The target was the flagellar protein FliT from Gammaproteobacteria.

Target sequence: MDRLRRNQFNKIICLSKEMLDRAGELEWEKVALLEVSRKQLVMRCFSRPTTEHDSEEVAGMIKEILDLNQQVSELGKQSQEQLGTEIHAHNRGRAATSAYLSHTR

Starting nanobody, numbered sequentially along the chain: EVQLQESGGGLVQAGGSLRLSCAASGSTGDIASTGWYRQAPGKQREVVAVIFRRGGTLYVDSVKGRFTISRDNAKNTVYLQMNSLKPEDTAVYYCNVRLGGNRLDQEWGKGTLVTVSS

Structure prediction before any mutation:
């Protein structure tokens, strides 16, 4: 794999890893911004076909990206389930205050 | 840099339990997440459970309700409690840490074998 393409894959992995870190800390707005940046880079990286000599290395890097994506998706699913549970627990008097505080500067 | 030491693997009958431990040393303040992966014979390594800095957790569907990941920050140790074990849980289990920031670095343990007999 040439240096440019390796660099593109490494940046995609780095963005994917940062997306996972932010998702694990429930910072979903940051995940969305990172996804926009990653999408642009993916489009550039895959605009050219993978050639014969590097298929195994490329497959390994794609597998890492897919593993990270799977984990971000699972965290999203679990966060939606947990939010439903927390809403039920907090409906008794503190939900409006918490929502107000989360929107203040 | 972070060093990992795993323990707790072994042979257990179906329905039994094991607790895996992963003790971290070194620059542990840089850790963003600690997790367990497993690799069964002839299969690709897959995520099992991950715990994040603020305590969020992730589980693959096949272990939900049976496995629990937890962390003792005072000991820099992450645990995987594995209950209701099935033969399909047989694999080498690896501890993994991912560092924070833009670093690509991961640290992997040596792996610990879990064998679940029927």
């Amino acid at each position: 794999m040439d240096r440019l393409r390796r660099n593109q894959f490494n940046k995609i992995i780095c963005l994917s890893k940062e997306m996972l870190d932010r998702a694990g800390e429930l910072e979903w707005e940051k995940v969305a911004l990172l996804e926009v940046s990653r999408k642009q880079l993916v489009m550039r990286c895959f605009s050219r076909p993978t050639t014969e000599h590097d298929s195994e290395e490329v497959a390994g890097m794609i597998k890492e990206i897919l593993d990270l994506n799977q984990q971000v998706s699972e965290l999203g699913k679990q966060s939606q389930e947990q939010l439903g549970t927390e809403i039920h627990a907090h409906n008794r008097g503190r939900a409006a205050t918490s929502a107000y505080l989360s929107h203040t500067r | 840099e972070v060093q990992l030491q795993e323990s707790g693997g072994g042979l257990v009958q179906a329905g039994g339990s094991l607790r895996l431990s992963c003790a971290a040393s070194g620059s542990t303040g840089d850790i963003a997440s600690t997790g367990w992966y497993r690799q069964a014979p002839g299969k690709q390594r897959e995520v099992v459970a991950v715990i994040f800095r603020r305590g969020g957790t992730l589980y693959v569907d096949s272990v939900k309700g049976r496995f629990t990941i937890s962390r003792d920050n005072a000991k820099n140790t992450v645990y995987l409690q594995m209950n209701s074990l099935k033969p399909e849980d047989t694999a080498v289990y690896y501890c993994n840490v991912r560092l924070g920031g833009n670093r690509l670095d991961q640290e992997w343990g040596k792996g610990t074998l879990v064998t679940v007999s029927s």

All structures, and all judgments of how a change affected binding, were computed rather than measured.

The first design combined V50H, F52V and N102D, and the predicted result was a large loss of binding relative to the starting nanobody, which remained the template for further changes. In the template, Phe52 of CDR2 lay against target Leu20, Gly24 and Leu75, while Val50 and Asn102 only grazed target Gln71 and Cys14, respectively. The variant could not be placed reliably on FliT. Valine probably covered less of the nonpolar patch than the aromatic ring had, although the three changes were not separated.

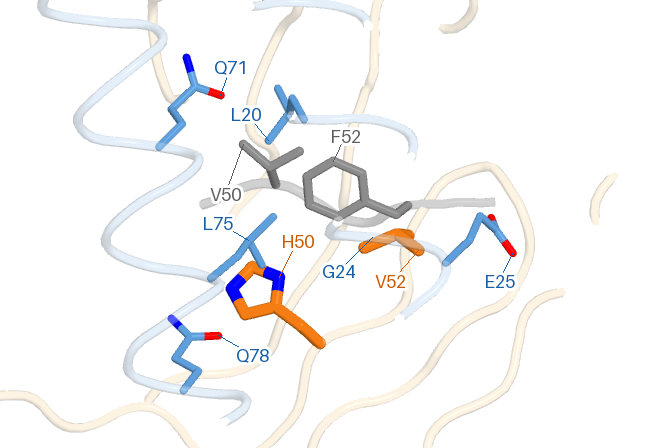
F52V and V50H near target Leu20, Gly24, Gln71 and Leu75, with old side chains in gray, new ones in orange and target residues in blue. Here and below, any dashes link polar atoms that lie close in one sampled model; a bond that most other predictions lack is treated as absent in the text.

Y59W with L104E was expected to make binding much weaker. Binder Tyr59 had formed a hydrogen bond to target Gln78 through its backbone, which tryptophan could in principle retain. Leu104 of CDR3 had rested on target Asn10, Ile13 and Cys14. No dependable complex emerged, but a charge beside this partly nonpolar surface, or the bulk of the indole, may have been costly.

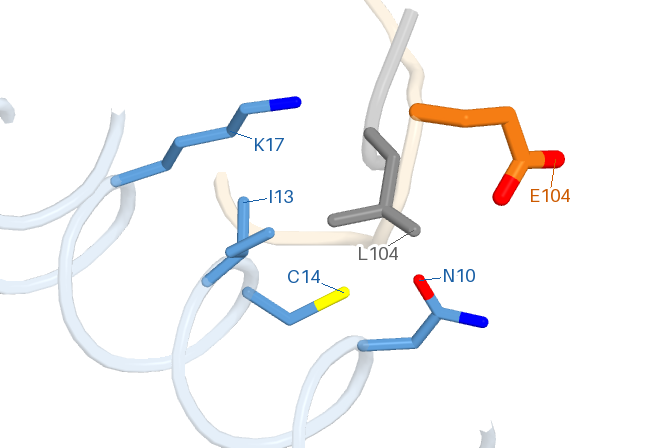
L104E beside target Asn10, Ile13, Cys14 and Lys17.

The design carrying F52L, G101S and R103P was classed as strongly affinity-reducing in the prediction. Its binding mode was uncertain. Leucine kept binder position 52 hydrophobic but lacked the flat ring that had covered target Leu20, Gly24 and Leu75. Proline may also have distorted CDR3 where the Arg103 backbone had bonded to target Lys17.

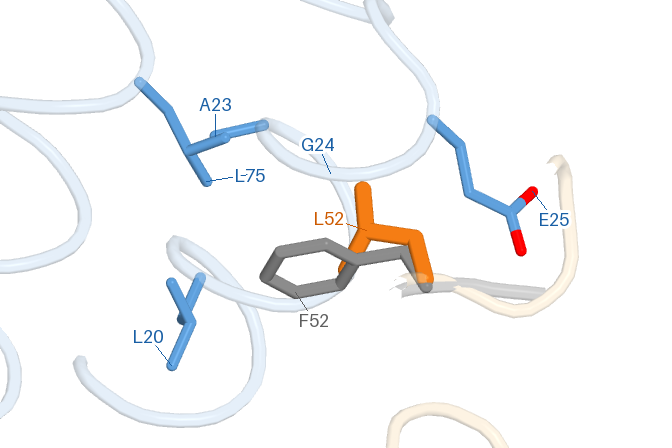
F52L overlaid on the template pose, with target Leu20, Gly24 and Leu75.

Introduced into the binder, V50A and G101F gave a modelled affinity that was severely compromised. Val50 had made only slight contact with target Gln71, as had Gly101 with target Lys17 and Asp21. These contacts did not explain so large a loss, and no reliable pose was found. A bulky ring may have been hard to fit into this conformation of CDR3.

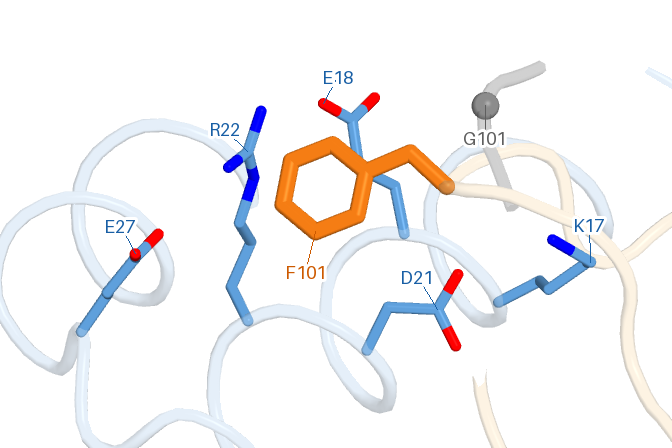
G101F on the template pose, near target Lys17, Glu18 and Asp21.

Binding was next examined for F52Y, R54A and Q106E, and the computed result was a loss relative to the template. The complex was poorly defined, but each change had a plausible cost. Tyrosine brought a hydroxyl toward target Leu20 and Leu75, alanine removed the arginine that had lain against target Glu25, and glutamate put a negative charge where binder Gln106 had hydrogen-bonded to target Glu64.

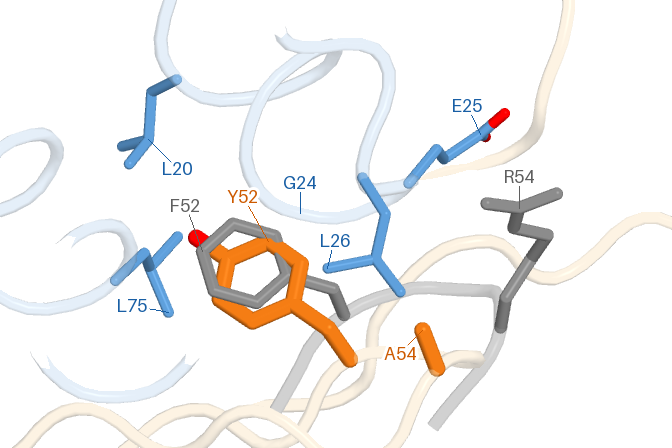
F52Y and R54A with target Leu20, Gly24, Glu25 and Leu75.

There was reason to expect far weaker binding from F52Y paired with L58Q. Leu58 of CDR2 had contacted target Gln71, Glu74 and Leu75, sharing the last with binder Phe52. The added hydroxyl may have suited the nonpolar patch poorly, but the variant had no trustworthy pose and neither change was tested alone.

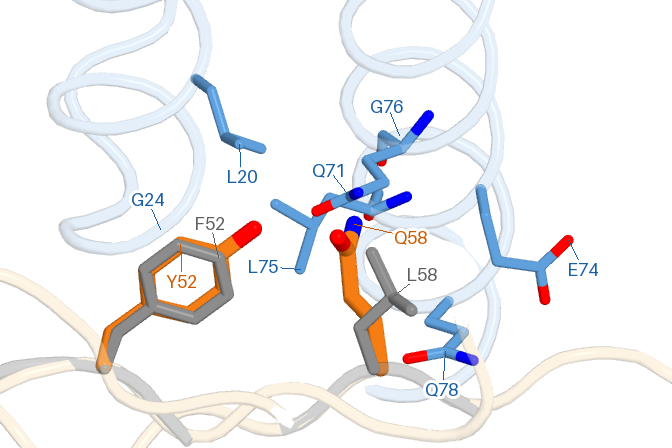
F52Y and L58Q superimposed on the template pose, with target Leu20, Gln71, Glu74 and Leu75.

The prediction marked F52I with G56A as sharply affinity-reducing. Both original residues had been near target Gly24, with Phe52 packed against it and Gly56 just touching. A glycine in a helix leaves a shallow surface that suits a flat ring, and branched isoleucine may have fitted it poorly. The new contacts could not be established.

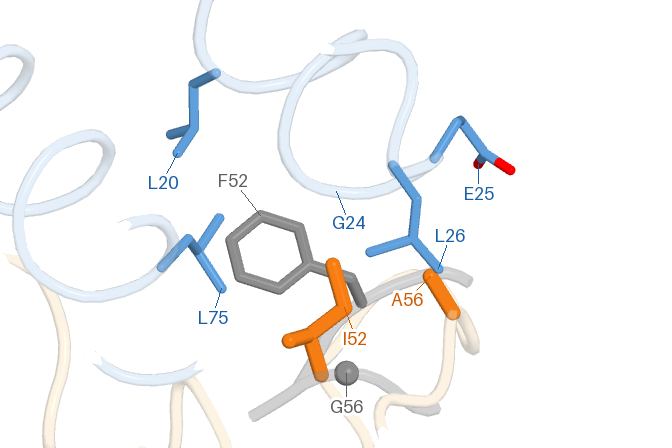
F52I and G56A near target Leu20, Gly24, Leu26 and Leu75.

With R54A, L58E and L104P in the binder, predicted affinity was greatly compromised. The changes altered three packing sites at once, those at target Glu25, around Leu75 and around Ile13, and left no convincing complex. Binder Glu58 might have been repelled by target Glu74, while proline would have restricted the CDR3 backbone.

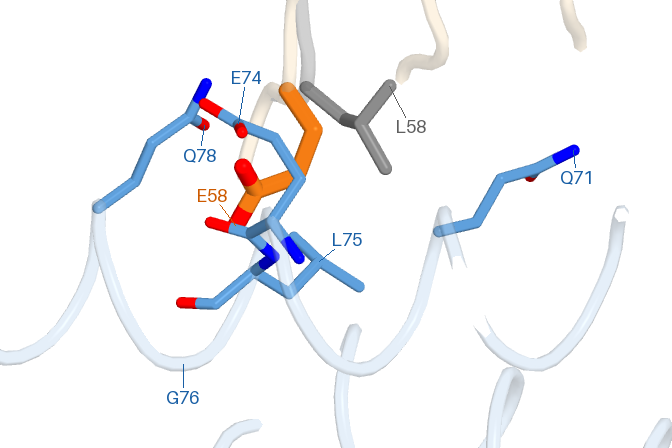
L58E laid onto the template pose, beside target Gln71, Glu74 and Leu75.

For the R98S and L104F variant, the modelled result was a loss of binding relative to the template. Arg98 of CDR3 had formed salt bridges with target Glu64 and Asp67, which a short, neutral serine could not reproduce. That was a likely cost, although without a settled pose a poor fit of binder Phe104 near target Ile13 and Cys14 could not be excluded.

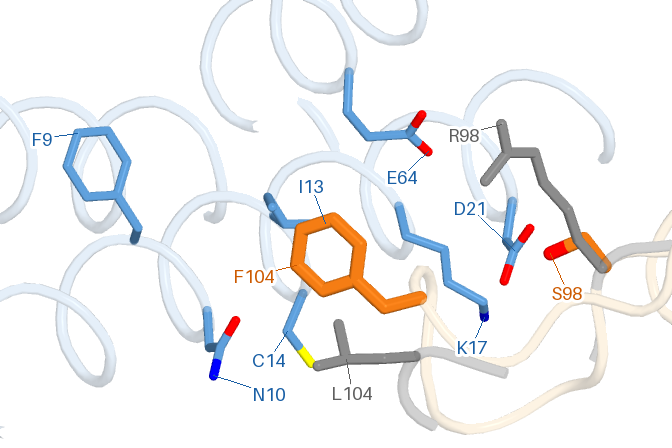
L104F and R98S on the template pose, with target Ile13, Cys14, Lys17 and Glu64.

R98E, G101E and D105V together were expected to weaken binding greatly. The first reversed the charge facing target Glu64 and Asp67, the second added an acid near target Asp21, and the third removed one that had brushed target Lys17. Electrostatic mismatch was a reasonable inference, though the variant's placement remained unresolved.

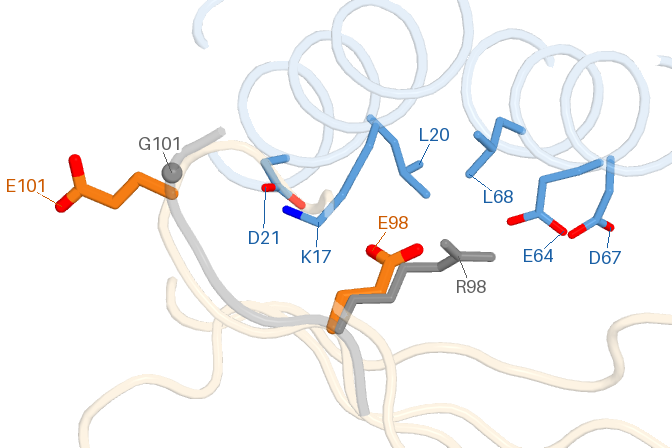
R98E and G101E overlaid on the template pose, among target Lys17, Asp21, Glu64 and Asp67.

The combination of R54A, G56L and L104A was computed to be strongly affinity-reducing. The two alanines trimmed side chains that had packed against target Glu25 and against target Asn10, Ile13 and Cys14, while leucine added bulk near target Gly24. No reliable structure showed whether the lost packing or the added bulk mattered more.

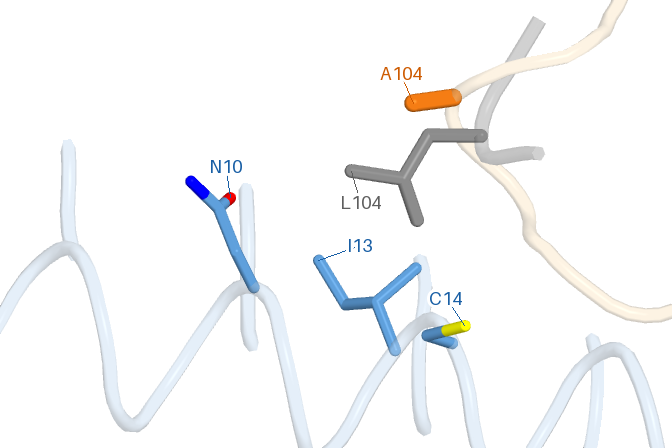
L104A on the template pose, facing target Asn10, Ile13 and Cys14.

Introducing R53G and G101S left the predicted affinity much reduced. Binder Arg53 had only skimmed target Glu25, and Gly101 had been equally marginal at target Lys17 and Asp21, so the old contacts offered little explanation and the new ones were undetermined. Losing a positive charge near an acidic residue, or altering loop flexibility, may have contributed.

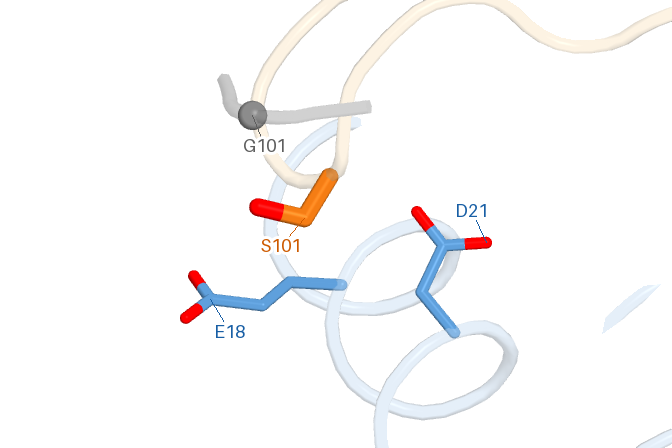
G101S near target Glu18 and Asp21.

When Y59I and N102I were examined, predicted binding was about level with the template. Binder Ile59 kept the hydrogen bond to target Gln78, consistent with that bond being made by the backbone, and Ile102 packed against target Cys14, which asparagine had scarcely reached. Elsewhere, binder Lys64 gained a salt bridge to target Glu81, while binder Arg98 approached the like-charged target Lys17. These effects may have offset each other, and the changes were not carried forward.

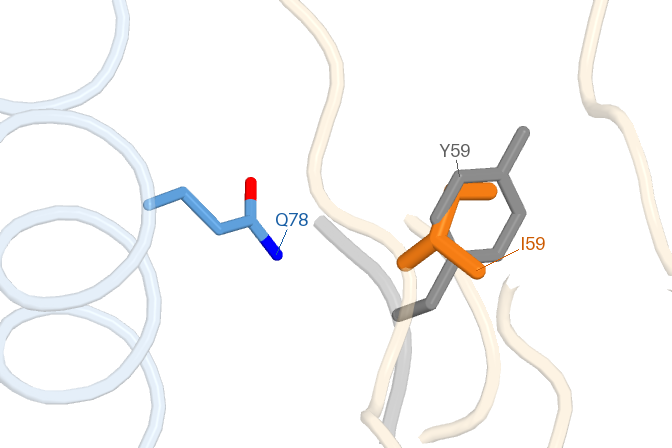
Y59I beside target Gln78.

There was reason to expect that F52N with R98T made binding far weaker. Asparagine put a small polar group where the ring had covered target Leu20, Gly24 and Leu75, and threonine removed the charge that had paired with target Glu64 and Asp67. Either could have accounted for the loss, and the complex was too uncertain to distinguish them.

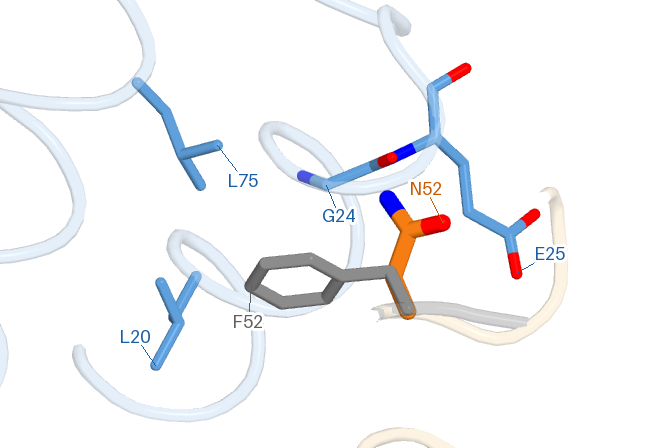
F52N on the template pose, with target Leu20, Gly24 and Leu75.

A32G with G56L was predicted to be affinity-enhancing, and this design became the template. Whereas binder Gly56 had hardly touched target Gly24, Leu56 reached target Leu26 and Leu75, extending the hydrophobic contact of CDR2. In CDR1, Ala32 had grazed target Asp21, and Gly32 made no persistent contact.

Binder Arg53 also gained a salt bridge to target Glu25, Arg54 settled against target Leu26, and the Gly101 backbone bonded to target Asp21. In exchange, binder Tyr37 and Arg98 lost their bonds to target Asp67, and Tyr59 lost its bond to target Gln78. The new leucine packing was a plausible source of the gain, but A32G may have contributed indirectly. The earlier loss with G56L now seemed more likely to reflect its combination with R54A and L104A.

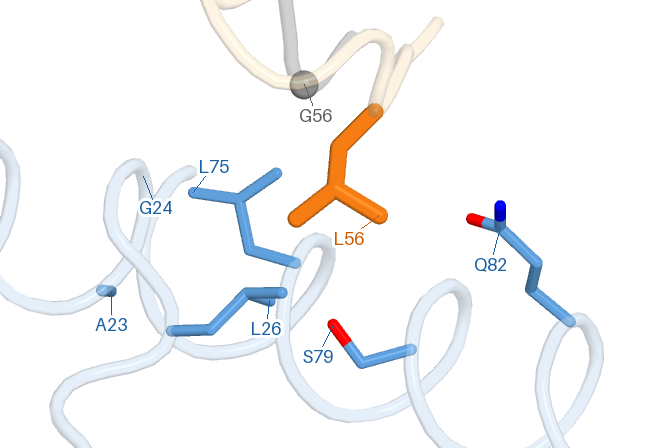
G56L among target Gly24, Leu26 and Leu75.

Introduced into the new template, V50P and Y59R gave a computed affinity that was badly compromised. Binder Val50 and Tyr59 had only brushed target Gln71 and Glu74, respectively, so lost contacts explained little. Proline may have disturbed the strand leading to binder Phe52, although no dependable structure confirmed this.

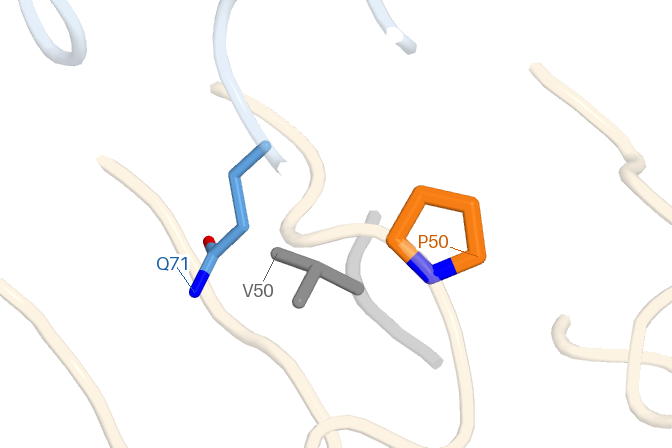
V50P overlaid on the template pose, beside target Gln71.

For the L58S and G100R variant, the predicted result was a gain in binding over the template, and both changes were carried forward. Binder Leu58 had lain against target Gln71 and Leu75, whereas Ser58 hydrogen-bonded to target Gln71 and contacted target Glu74, a polar surface that could suit a small hydroxyl. Binder Gly100 had skimmed target Asp21, and Arg100 only just reached target Glu25, though its charge complemented this acidic region.

The pose also shifted. Binder Gln44 moved from target Lys63 to bond with the backbone of target Gly60, and binder Glu46 formed a salt bridge with target Lys63. Binder Tyr37 lost its bond to target Gln71, and binder Leu56 left target Leu26. The gain could not be assigned to either change alone.

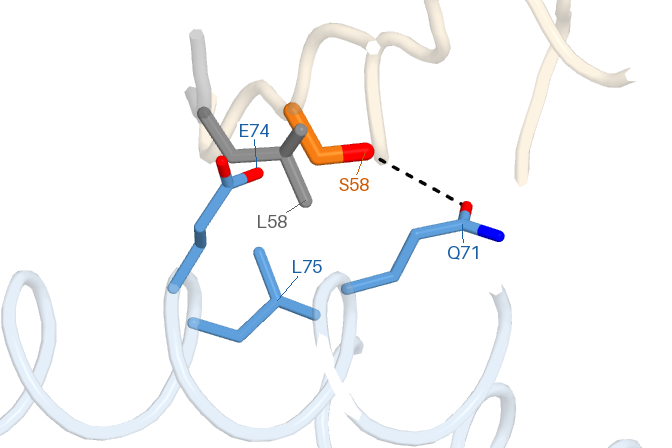
L58S beside target Gln71, Glu74 and Leu75.

L56E with N102T was expected to make binding much weaker. Binder Leu56 had rested on target Leu75 and Gln78, while binder Asn102 had no lasting contact. A carboxylate at the edge of the hydrophobic patch was therefore the likelier cause, although the variant could not be positioned reliably.

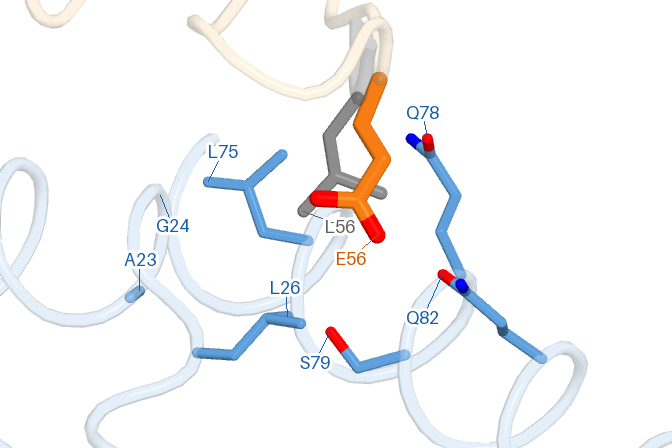
L56E on the template pose, near target Leu26, Leu75 and Gln78.

The design with G101H, L104G and D105Y was modelled as affinity-enhancing and replaced the template. Of the three original CDR3 residues, only Leu104 still grazed the target, at Cys14, and none of the replacements made a persistent contact. Binder Arg98 gained packing against target Lys17, but this brought like charges together, as did the approach of binder Arg103 to target Arg22. The contacts did not explain the gain, which may have come from a change in loop conformation.

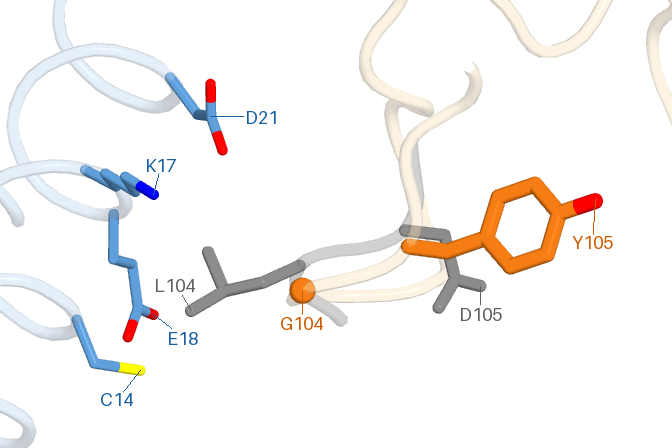
L104G and D105Y with target Cys14, Lys17, Glu18 and Asp21.

This design was the best overall, carrying A32G, G56L, L58S, G100R, G101H, L104G and D105Y. It was predicted to bind far better than the starting nanobody, and its interface was modelled with confidence.

Final sequence: EVQLQESGGGLVQAGGSLRLSCAASGSTGDIGSTGWYRQAPGKQREVVAVIFRRGLTSYVDSVKGRFTISRDNAKNTVYLQMNSLKPEDTAVYYCNVRLRHNRGYQEWGKGTLVTVSS

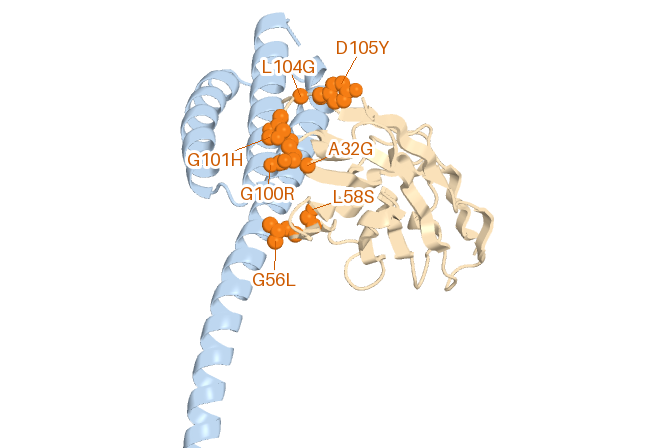
The final complex, with FliT in pale blue, the nanobody in pale orange and side chains that differ from the start as orange spheres.

The predictions favored a hydrophobic center in CDR2, with Phe52 on target Leu20, Gly24 and Leu75, and Leu56 on target Leu75 and Gln78. Beside it, they favored arginines facing the target's acids: binder Arg53, Arg54 and Arg100 paired with target Glu25, binder Arg98 with target Asp21, and binder Arg103 with target Glu18. On the polar side of the site, the small binder Ser58 fitted against target Gln71, while framework Glu46 and Lys64 formed salt bridges with target Lys63 and Glu74, respectively.

The predictions disfavored replacing binder Phe52, removing the arginines at 53, 54 or 98, placing acids at 56, 58 or 98, and introducing proline into CDR2 or CDR3. Replacing binder Leu104 accompanied losses while it was packed against the target, but was tolerated once that contact had faded. Because every design combined several changes, these preferences for individual positions remained inferences.